Recognition of a helical surface on an ant MADF domain by a nanobody

A helical protein surface that mixes nonpolar side chains with polar groups and charges of both signs poses a problem of matching: a binder must fit its shape and compensate for the water it displaces. The site in this case belonged to a MADF domain-containing protein from ants (Formicidae), and the binder was a nanobody. Every structure and binding effect described here was predicted by computation, not measured.

Target sequence: MFYKEDEDGNLLDDISESKELDKEIISIVRANRFLYNKNEKLYSNTQMKRLAWTTIGENLSKKKTGVEVEHRFAQLRQRFVKERKKVIQSQGRSGAGASHQIYTPQWDLYNDLMFLADTIKHRK

Starting nanobody: QVQLQESGGGLVQAGGSLRLSCAVSGITFSDAIMYWYRQAPGKQRELVAIILVGDITNYADSAKGRFTISRDNTKNTVYLQMDNLKPEDTAVYYCNAGGVYGSYWGQGTQVTVSS

This is the structural model for those sequences.
């Protein structure tokens, strides 16, 4: 799957509400593994995933369509993948010298998305 | 093996209520996404209600405000409480379990709403 980068995962009007809404989305997706884990049989079932995204959208504190929720999670995942790559690359370099520090993500939601770490392949 | 058994269907007058149950075995029920579908004669099967892991629910427009999906993980059972029933609700109702193991269907239970 190919994602175009959008660093503006948050709009200015929605920054504080968007962060809390993002946490709601992340929490529900984490519990429903077929939405993100390719090893789940339902992962390839487009209709059931559409129903789940719509269900999430109806249950958010600010209601969203299933398409909006799915798109937002894709943006969050894309940013997590980039941040995770920086961390992993800094760990490979740290074996070469004590003067290099491991990259520490500055993004508040990074740790909330760590459940995705095992689903992401990084080529070295 | 995975088994789903619906019960609680029957004949009811318009305006009445029924509670459907679906007992599930052969999977880790607390990890399952549960669905209720229905199929009226000559029509395609349609979604009625969904409950995700974490008890996040949604309903078809025809069911909103009248039907309630719930689950009891200690009994491995999903429920559909149907209130203010209308003749248009007459159908065979099916439960479906989705999750790690794929998608599984029950045999269905008949609901008939007379005017």
């Amino acid at each position: 799957m190919f994602y175009k980068e959008d660093e503006d995962g948050n709009l200015l009007d929605d920054i504080s509400e968007s962060k809390e809404l993002d946490k709601e989305i992340i929490s529900i997706v984490r519990a429903n593994r077929f939405l993100y884990n390719k090893n789940e049989k339902l992962y390839s079932n487009t209709q059931m995933k559409r129903l789940a995204w719509t269900t999430i959208g109806e249950n958010l504190s600010k209601k969203k369509t299933g398409v909006e929720v799915e798109h937002r999670f894709a943006q969050l995942r894309q940013r997590f993948v980039k941040e995770r790559k920086k961390v992993i690359q800094s760990q490979g370099r740290s074996g070469a010298g004590a003067s290099h520090q491991i990259y520490t993500p500055q993004w508040d939601l990074y740790n909330d998305l760590m459940f995705l770490a095992d689903t992401i392949k990084h080529r070295k | 093996q995975v088994q789903l058994q619906e019960s609680g269907g029957g004949l009811v007058q318009a305006g009445g209520s029924l509670r459907l149950s679906c007992a599930v075995s052969g999977i880790t029920f607390s990890d399952a996404i549960m669905y209720w579908y229905r199929q009226a004669p000559g029509k395609q099967r349609e979604l009625v209600a969904i409950i995700l892991v974490g008890d996040i629910t949604n309903y078809a427009d025809s069911a909103k405000g009248r039907f309630t999906i719930s689950r009891d993980n200690t009994k491995n059972t999903v429920y559909l409480q149907m209130d203010n029933l209308k003749p248009e609700d007459t159908a065979v109702y099916y439960c479906n379990a989705g999750g790690v193991y794929g998608s599984y269907w029950g045999q269905g239970t008949q609901v008939t709403v007379s005017s």

Residues are numbered sequentially along each chain, not by an antibody scheme. At the start, the binder's CDR2 lay against the target helix bearing Leu51 and Thr55 and made backbone hydrogen bonds to target Asn32 and Asn59. CDR1 met target Phe34 and Met48.

The first variant changed binder Val100 to Arg in CDR3, where the valine only grazed target Glu40 and Lys41. The result was a large predicted gain, and the variant became the running best. Arg100 formed a salt bridge with Glu40 and a backbone hydrogen bond with Lys41, while binder Ser103 settled against target Met48. Pairing with the glutamate probably outweighed any repulsion from nearby target Arg33.

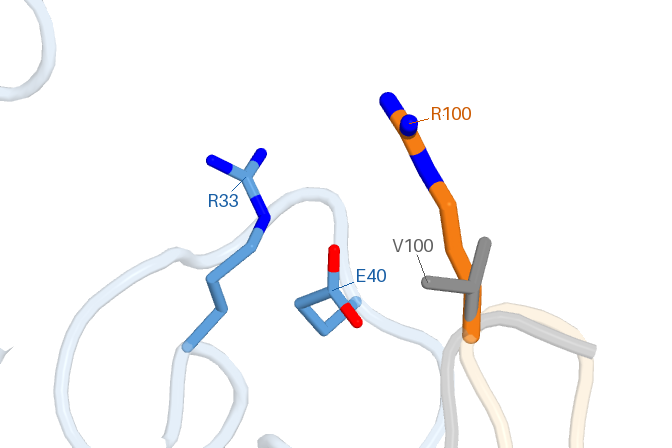
Val100 to Arg beside target Arg33 and Glu40, with the old side chain gray, the new one orange and target residues blue. Each close-up shows one of several predicted models, with close polar atoms joined by dashes; the discussion ignores those that don't recur across predictions.

The next variant combined Asp31 to Glu in CDR1 with Tyr101 to Arg and Ser103 to Glu in CDR3. Asp31 had no steady partner, Tyr101 brushed target Lys41, and Ser103 rested on target Met48. The set was predicted to be advantageous and was carried forward. The new residues kept much the same contacts, while binder Arg100 moved against target Arg33 and lost its backbone bond to Lys41. These shifts did not explain the gain, and no single mutation could be credited.

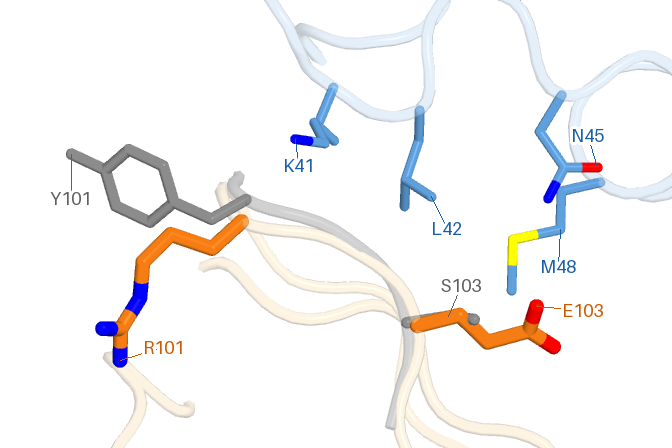
Ser103 to Glu and Tyr101 to Arg, with target Lys41, Leu42, Asn45 and Met48.

Leu52 to Phe in CDR2 was then tried with Asn96 to His and Gly98 to Asn in CDR3. The leucine lay on target Ala52 and Thr55, Asn96 skimmed target Met48, and Gly98 lightly touched target Leu42 and Met48. Predicted binding was about unchanged, so the running best stood. Phe52 additionally reached target Phe34, Met48 and Leu51, Asn98 met Leu42, and His96 had no steady contact. Packing lost at binder Leu47, Val53 and Glu103 may have offset the additions.

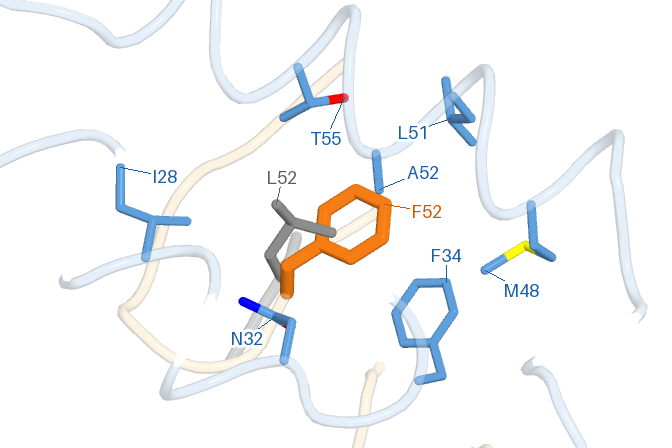
Leu52 to Phe among target Phe34, Met48, Leu51, Ala52 and Thr55.

Gly98 to Val, on its own, placed a branched side chain where the glycine had just reached target Leu42 and Met48. It was predicted to be severely damaging and was dropped. Although valine packed against both residues, its branching next to the backbone may have strained a loop shape that glycine adopted easily.

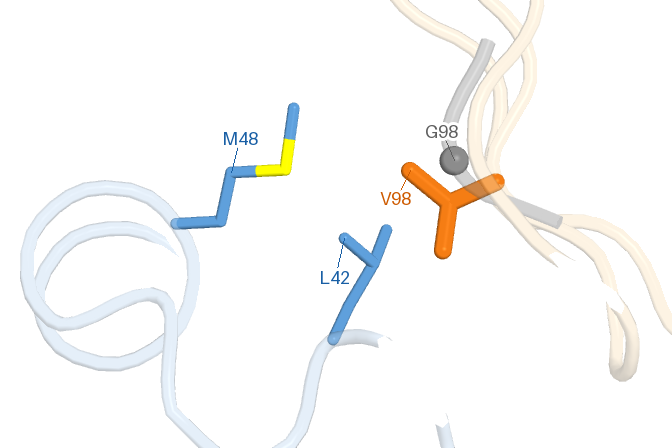
Gly98 to Val beside target Leu42 and Met48.

Another variant joined Leu52 to Ile and Ile56 to Leu in CDR2 with Gly99 to Phe in CDR3. Leu52 had covered target Ala52 and Thr55, binder Ile56 had touched target Ile28, Thr55 and Asn59, and Gly99 had grazed target Leu42. A large predicted loss followed. Ile52 traded Ala52 for target Asn32, Leu56 let go of Thr55, and Phe99 added no packing. Binder Arg100 also lost its salt bridge, so the damage could have arisen in either loop.

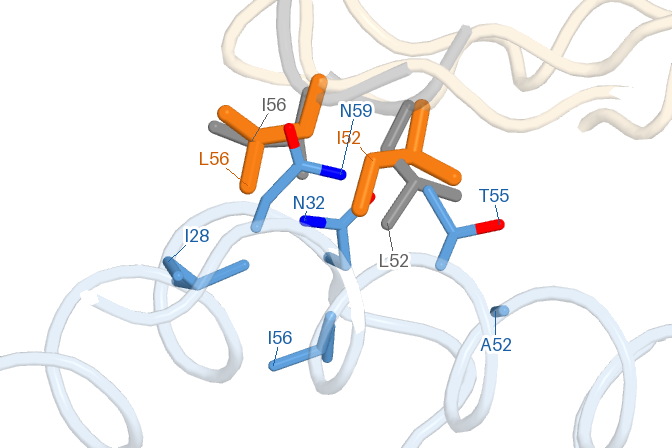
Leu52 to Ile and Ile56 to Leu, with target Ile28, Asn32, Ala52, Thr55 and Asn59.

Arg100 to Leu replaced the side chain that lay against target Arg33 and paired with target Glu40. The predicted effect was negative, and arginine stayed. Leucine made only glancing contact with these residues and Lys41, which suggested that the position benefited from reach and positive charge.

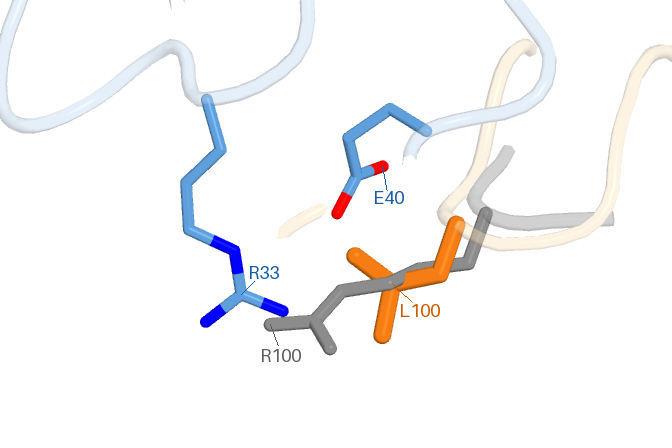
Arg100 to Leu near target Arg33 and Glu40.

Gly98 to Asp introduced a charge at the glycine bordering target Leu42 and Met48. This mutation was expected to hurt. Aspartate packed against Leu42, but binder Glu103 left Met48 and binder Arg100 left target Arg33. A carboxylate was probably a poor neighbor for this nonpolar patch, and its bulk may have displaced the loop.

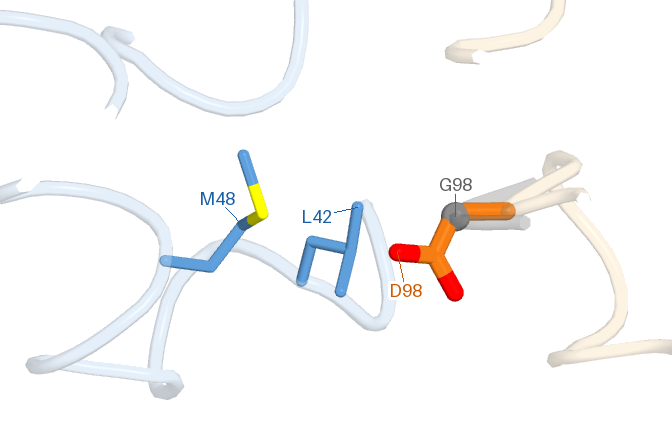
Gly98 to Asp beside target Leu42 and Met48.

Ile50 to Leu in CDR2 came together with Gly102 to Ala and Glu103 to Ala in CDR3. Ile50 sat on target Leu51 and Thr55, Gly102 skimmed target Lys41 and Leu42, and Glu103 leaned on target Met48. The predicted effect was strongly negative. Leu50 kept the same partners, Ala102 brushed only Lys41, and Ala103 lost Met48. That lost packing, a stiffer loop or the altered shape at position 50 could each have contributed.

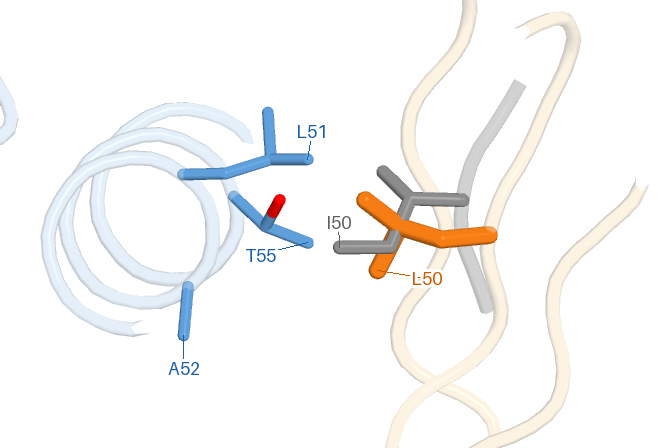
Ile50 to Leu against target Leu51, Ala52 and Thr55.

Arg101 to Ala shortened a CDR3 side chain that scarcely touched target Lys41. It was predicted to be tolerated, without displacing the running best. Alanine kept the faint contact, and binder Arg100 ceased to pack against target Arg33. Neither that packing nor the long side chain at 101 appeared to matter much.

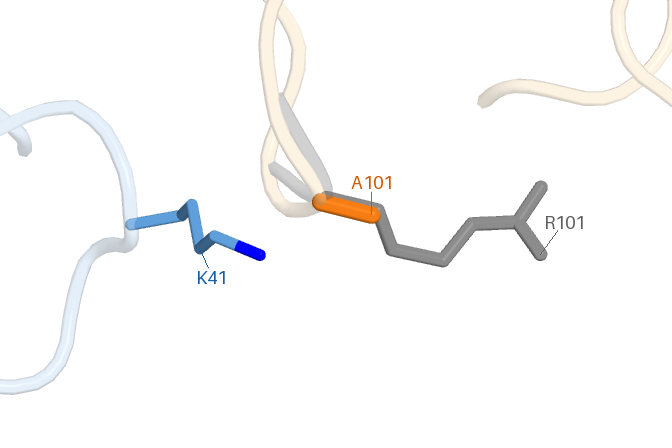
Arg101 to Ala near target Lys41.

Arg101 to Ile put a branched hydrocarbon at the same position, on the fringe of target Lys41. The outcome was a predicted loss. Isoleucine touched the lysine just as lightly, so the contacts offered no explanation.

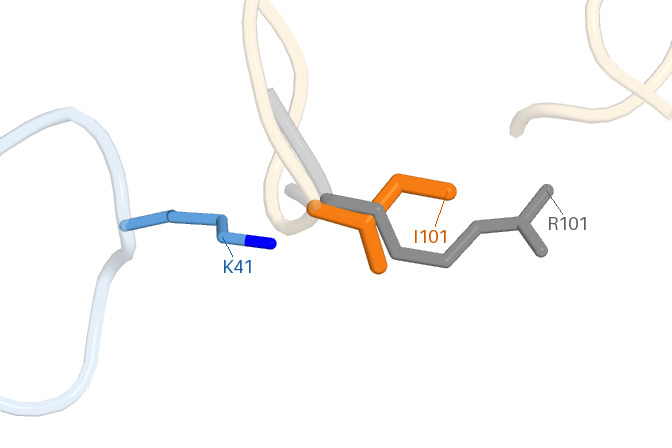
Arg101 to Ile near target Lys41.

Arg101 to Glu reversed the charge of the residue grazing target Lys41. Predicted binding stayed about level, and arginine was retained. The glutamate formed no salt bridge with the lysine, suggesting that opposite charges gained little when so loosely associated.

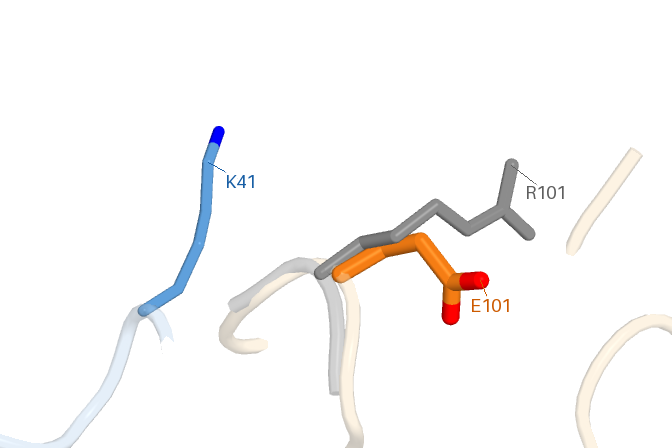
Arg101 to Glu near target Lys41.

Gly98 to Thr added a small polar side chain where glycine had lightly met target Leu42 and Met48. It was expected to hurt greatly. Threonine lay against Leu42, while binder Glu103 lost Met48. Threonine shares valine's branched shape, so their similar outcomes pointed to shape more than polarity.

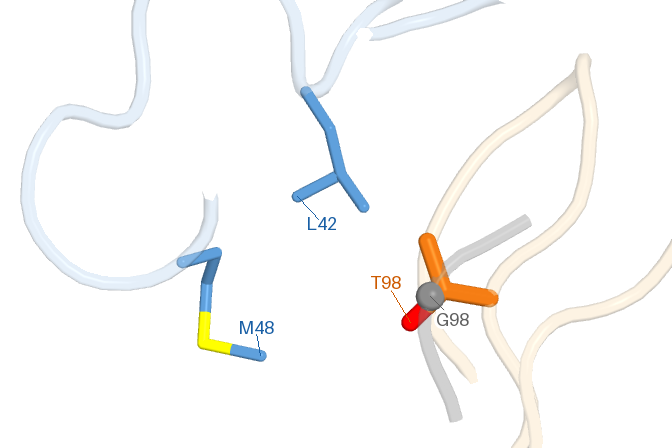
Gly98 to Thr beside target Leu42 and Met48.

The next variant combined Asn58 to Arg in CDR2 with Gly98 to Leu and Glu103 to Phe. Asn58 had rested on target Thr55 and Glu58, Gly98 had bordered target Leu42 and Met48, and Glu103 had lain on Met48. Together the mutations were predicted to be damaging. Arg58 reached target Thr54 and formed a salt bridge with Glu58, Leu98 met target Phe34, and Phe103 held Met48. However, binder Ile33 lost Phe34 and binder Ile56 lost Thr55, so the new contacts may have cost more valuable ones.

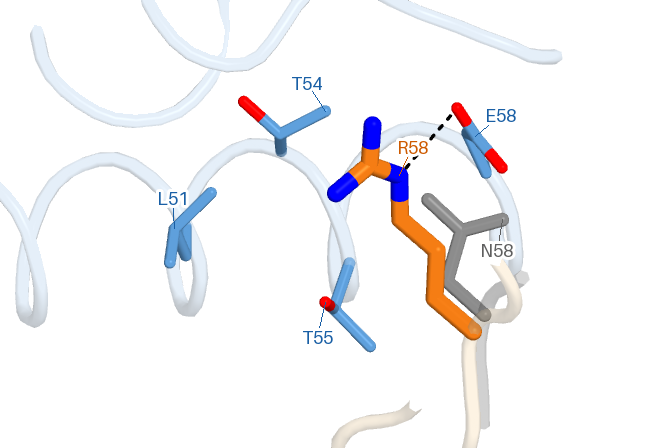
Asn58 to Arg with target Leu51, Thr54, Thr55 and Glu58.

Asn58 to Ile, made alone, exchanged the amide lying on target Thr55 and Glu58 for a hydrocarbon. The predicted loss was large, and the nanobody could no longer be placed reliably on the target. Those polar neighbors may have favored a polar partner, but there were no dependable contacts to confirm it.

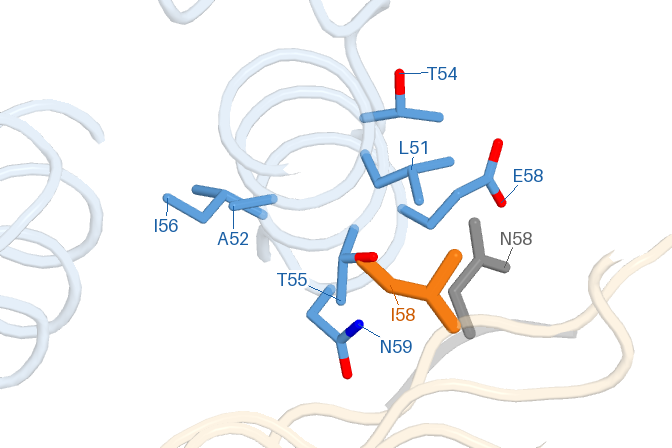
Asn58 to Ile, laid onto the earlier design's pose, near target Thr54, Thr55 and Glu58.

Gly102 to Met gave a long side chain to the CDR3 glycine that skimmed target Lys41 and Leu42. Its predicted effect was negative. Methionine only brushed Lys41, and although binder Arg100 regained its backbone bond to that lysine, it left target Arg33 and binder Glu103 left target Met48. The side chain seemed to rearrange the loop without finding packing of its own.

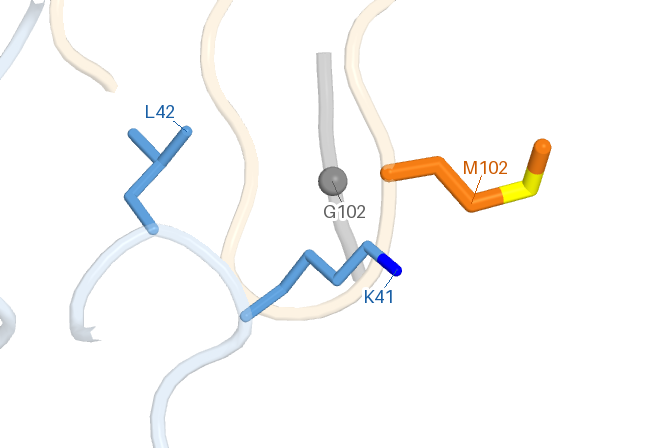
Gly102 to Met near target Lys41 and Leu42.

Leu52 to Asp put a charge in place of the CDR2 leucine covering target Ala52 and Thr55. This was predicted to be highly damaging. No trustworthy bound arrangement emerged, plausibly because burying a carboxylate there would strip away its water without supplying a countercharge.

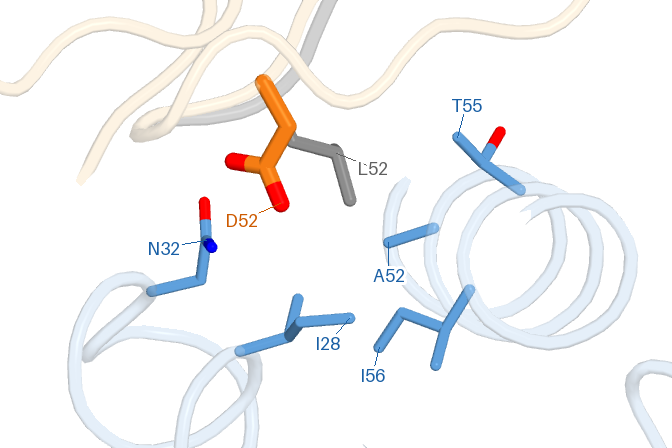
Leu52 to Asp, laid onto the earlier design's pose, among target Ile28, Asn32, Ala52, Thr55 and Ile56.

Tyr35 to Met replaced the CDR1 aromatic ring that rested on target Met48. The mutation was expected to help and joined the running best. Met35 kept that contact, and binder Ile33 now reached Met48 too. The slimmer, flexible side chain probably allowed a closer fit around the target methionine.

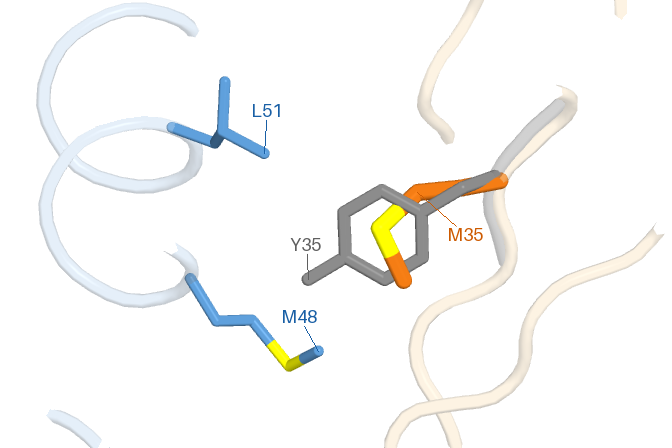
Tyr35 to Met beside target Met48 and Leu51.

This variant was the best overall, with a large predicted gain over the start. It carried Asp31 to Glu, Tyr35 to Met, Val100 to Arg, Tyr101 to Arg and Ser103 to Glu.

Final nanobody: QVQLQESGGGLVQAGGSLRLSCAVSGITFSEAIMMWYRQAPGKQRELVAIILVGDITNYADSAKGRFTISRDNTKNTVYLQMDNLKPEDTAVYYCNAGGRRGEYWGQGTQVTVSS

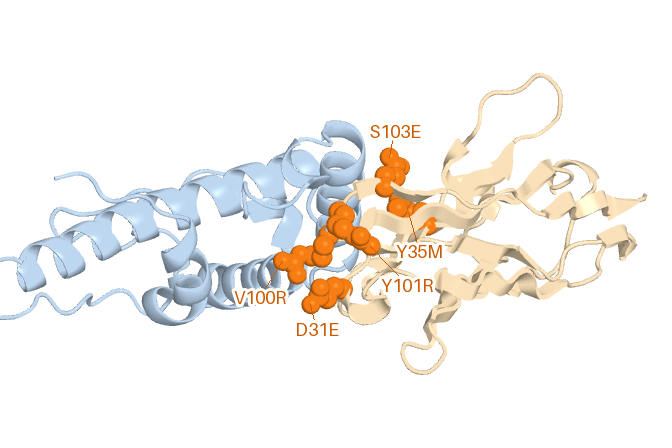
The final complex, with the target pale blue, the binder pale orange and side chains that differ from the start as orange spheres.

For this target, the predictions favored a nonpolar center with polar contacts around it. Binder Ile33 and Met35 covered the target's Phe34 and Met48 patch, while binder Leu47, Ile50, Leu52 and Ile56 followed the helix from target Leu51 to Asn59. The backbones of binder Val53 and Thr57 bonded to target Asn32 and Asn59. Around this center, the predictions favored Arg100 paired with target Glu40, and the retention of Asn58. Binder Glu103 lay on Met48, though its contribution was never isolated, and position 101 accepted alanine or either charge.

The predictions disfavored aspartate at binder position 52, isoleucine at 58 or 101, and an aliphatic residue in place of Arg100. They also favored keeping glycine at 98 and 102, and especially avoiding valine or threonine at 98, where added contact came with much weaker predicted binding.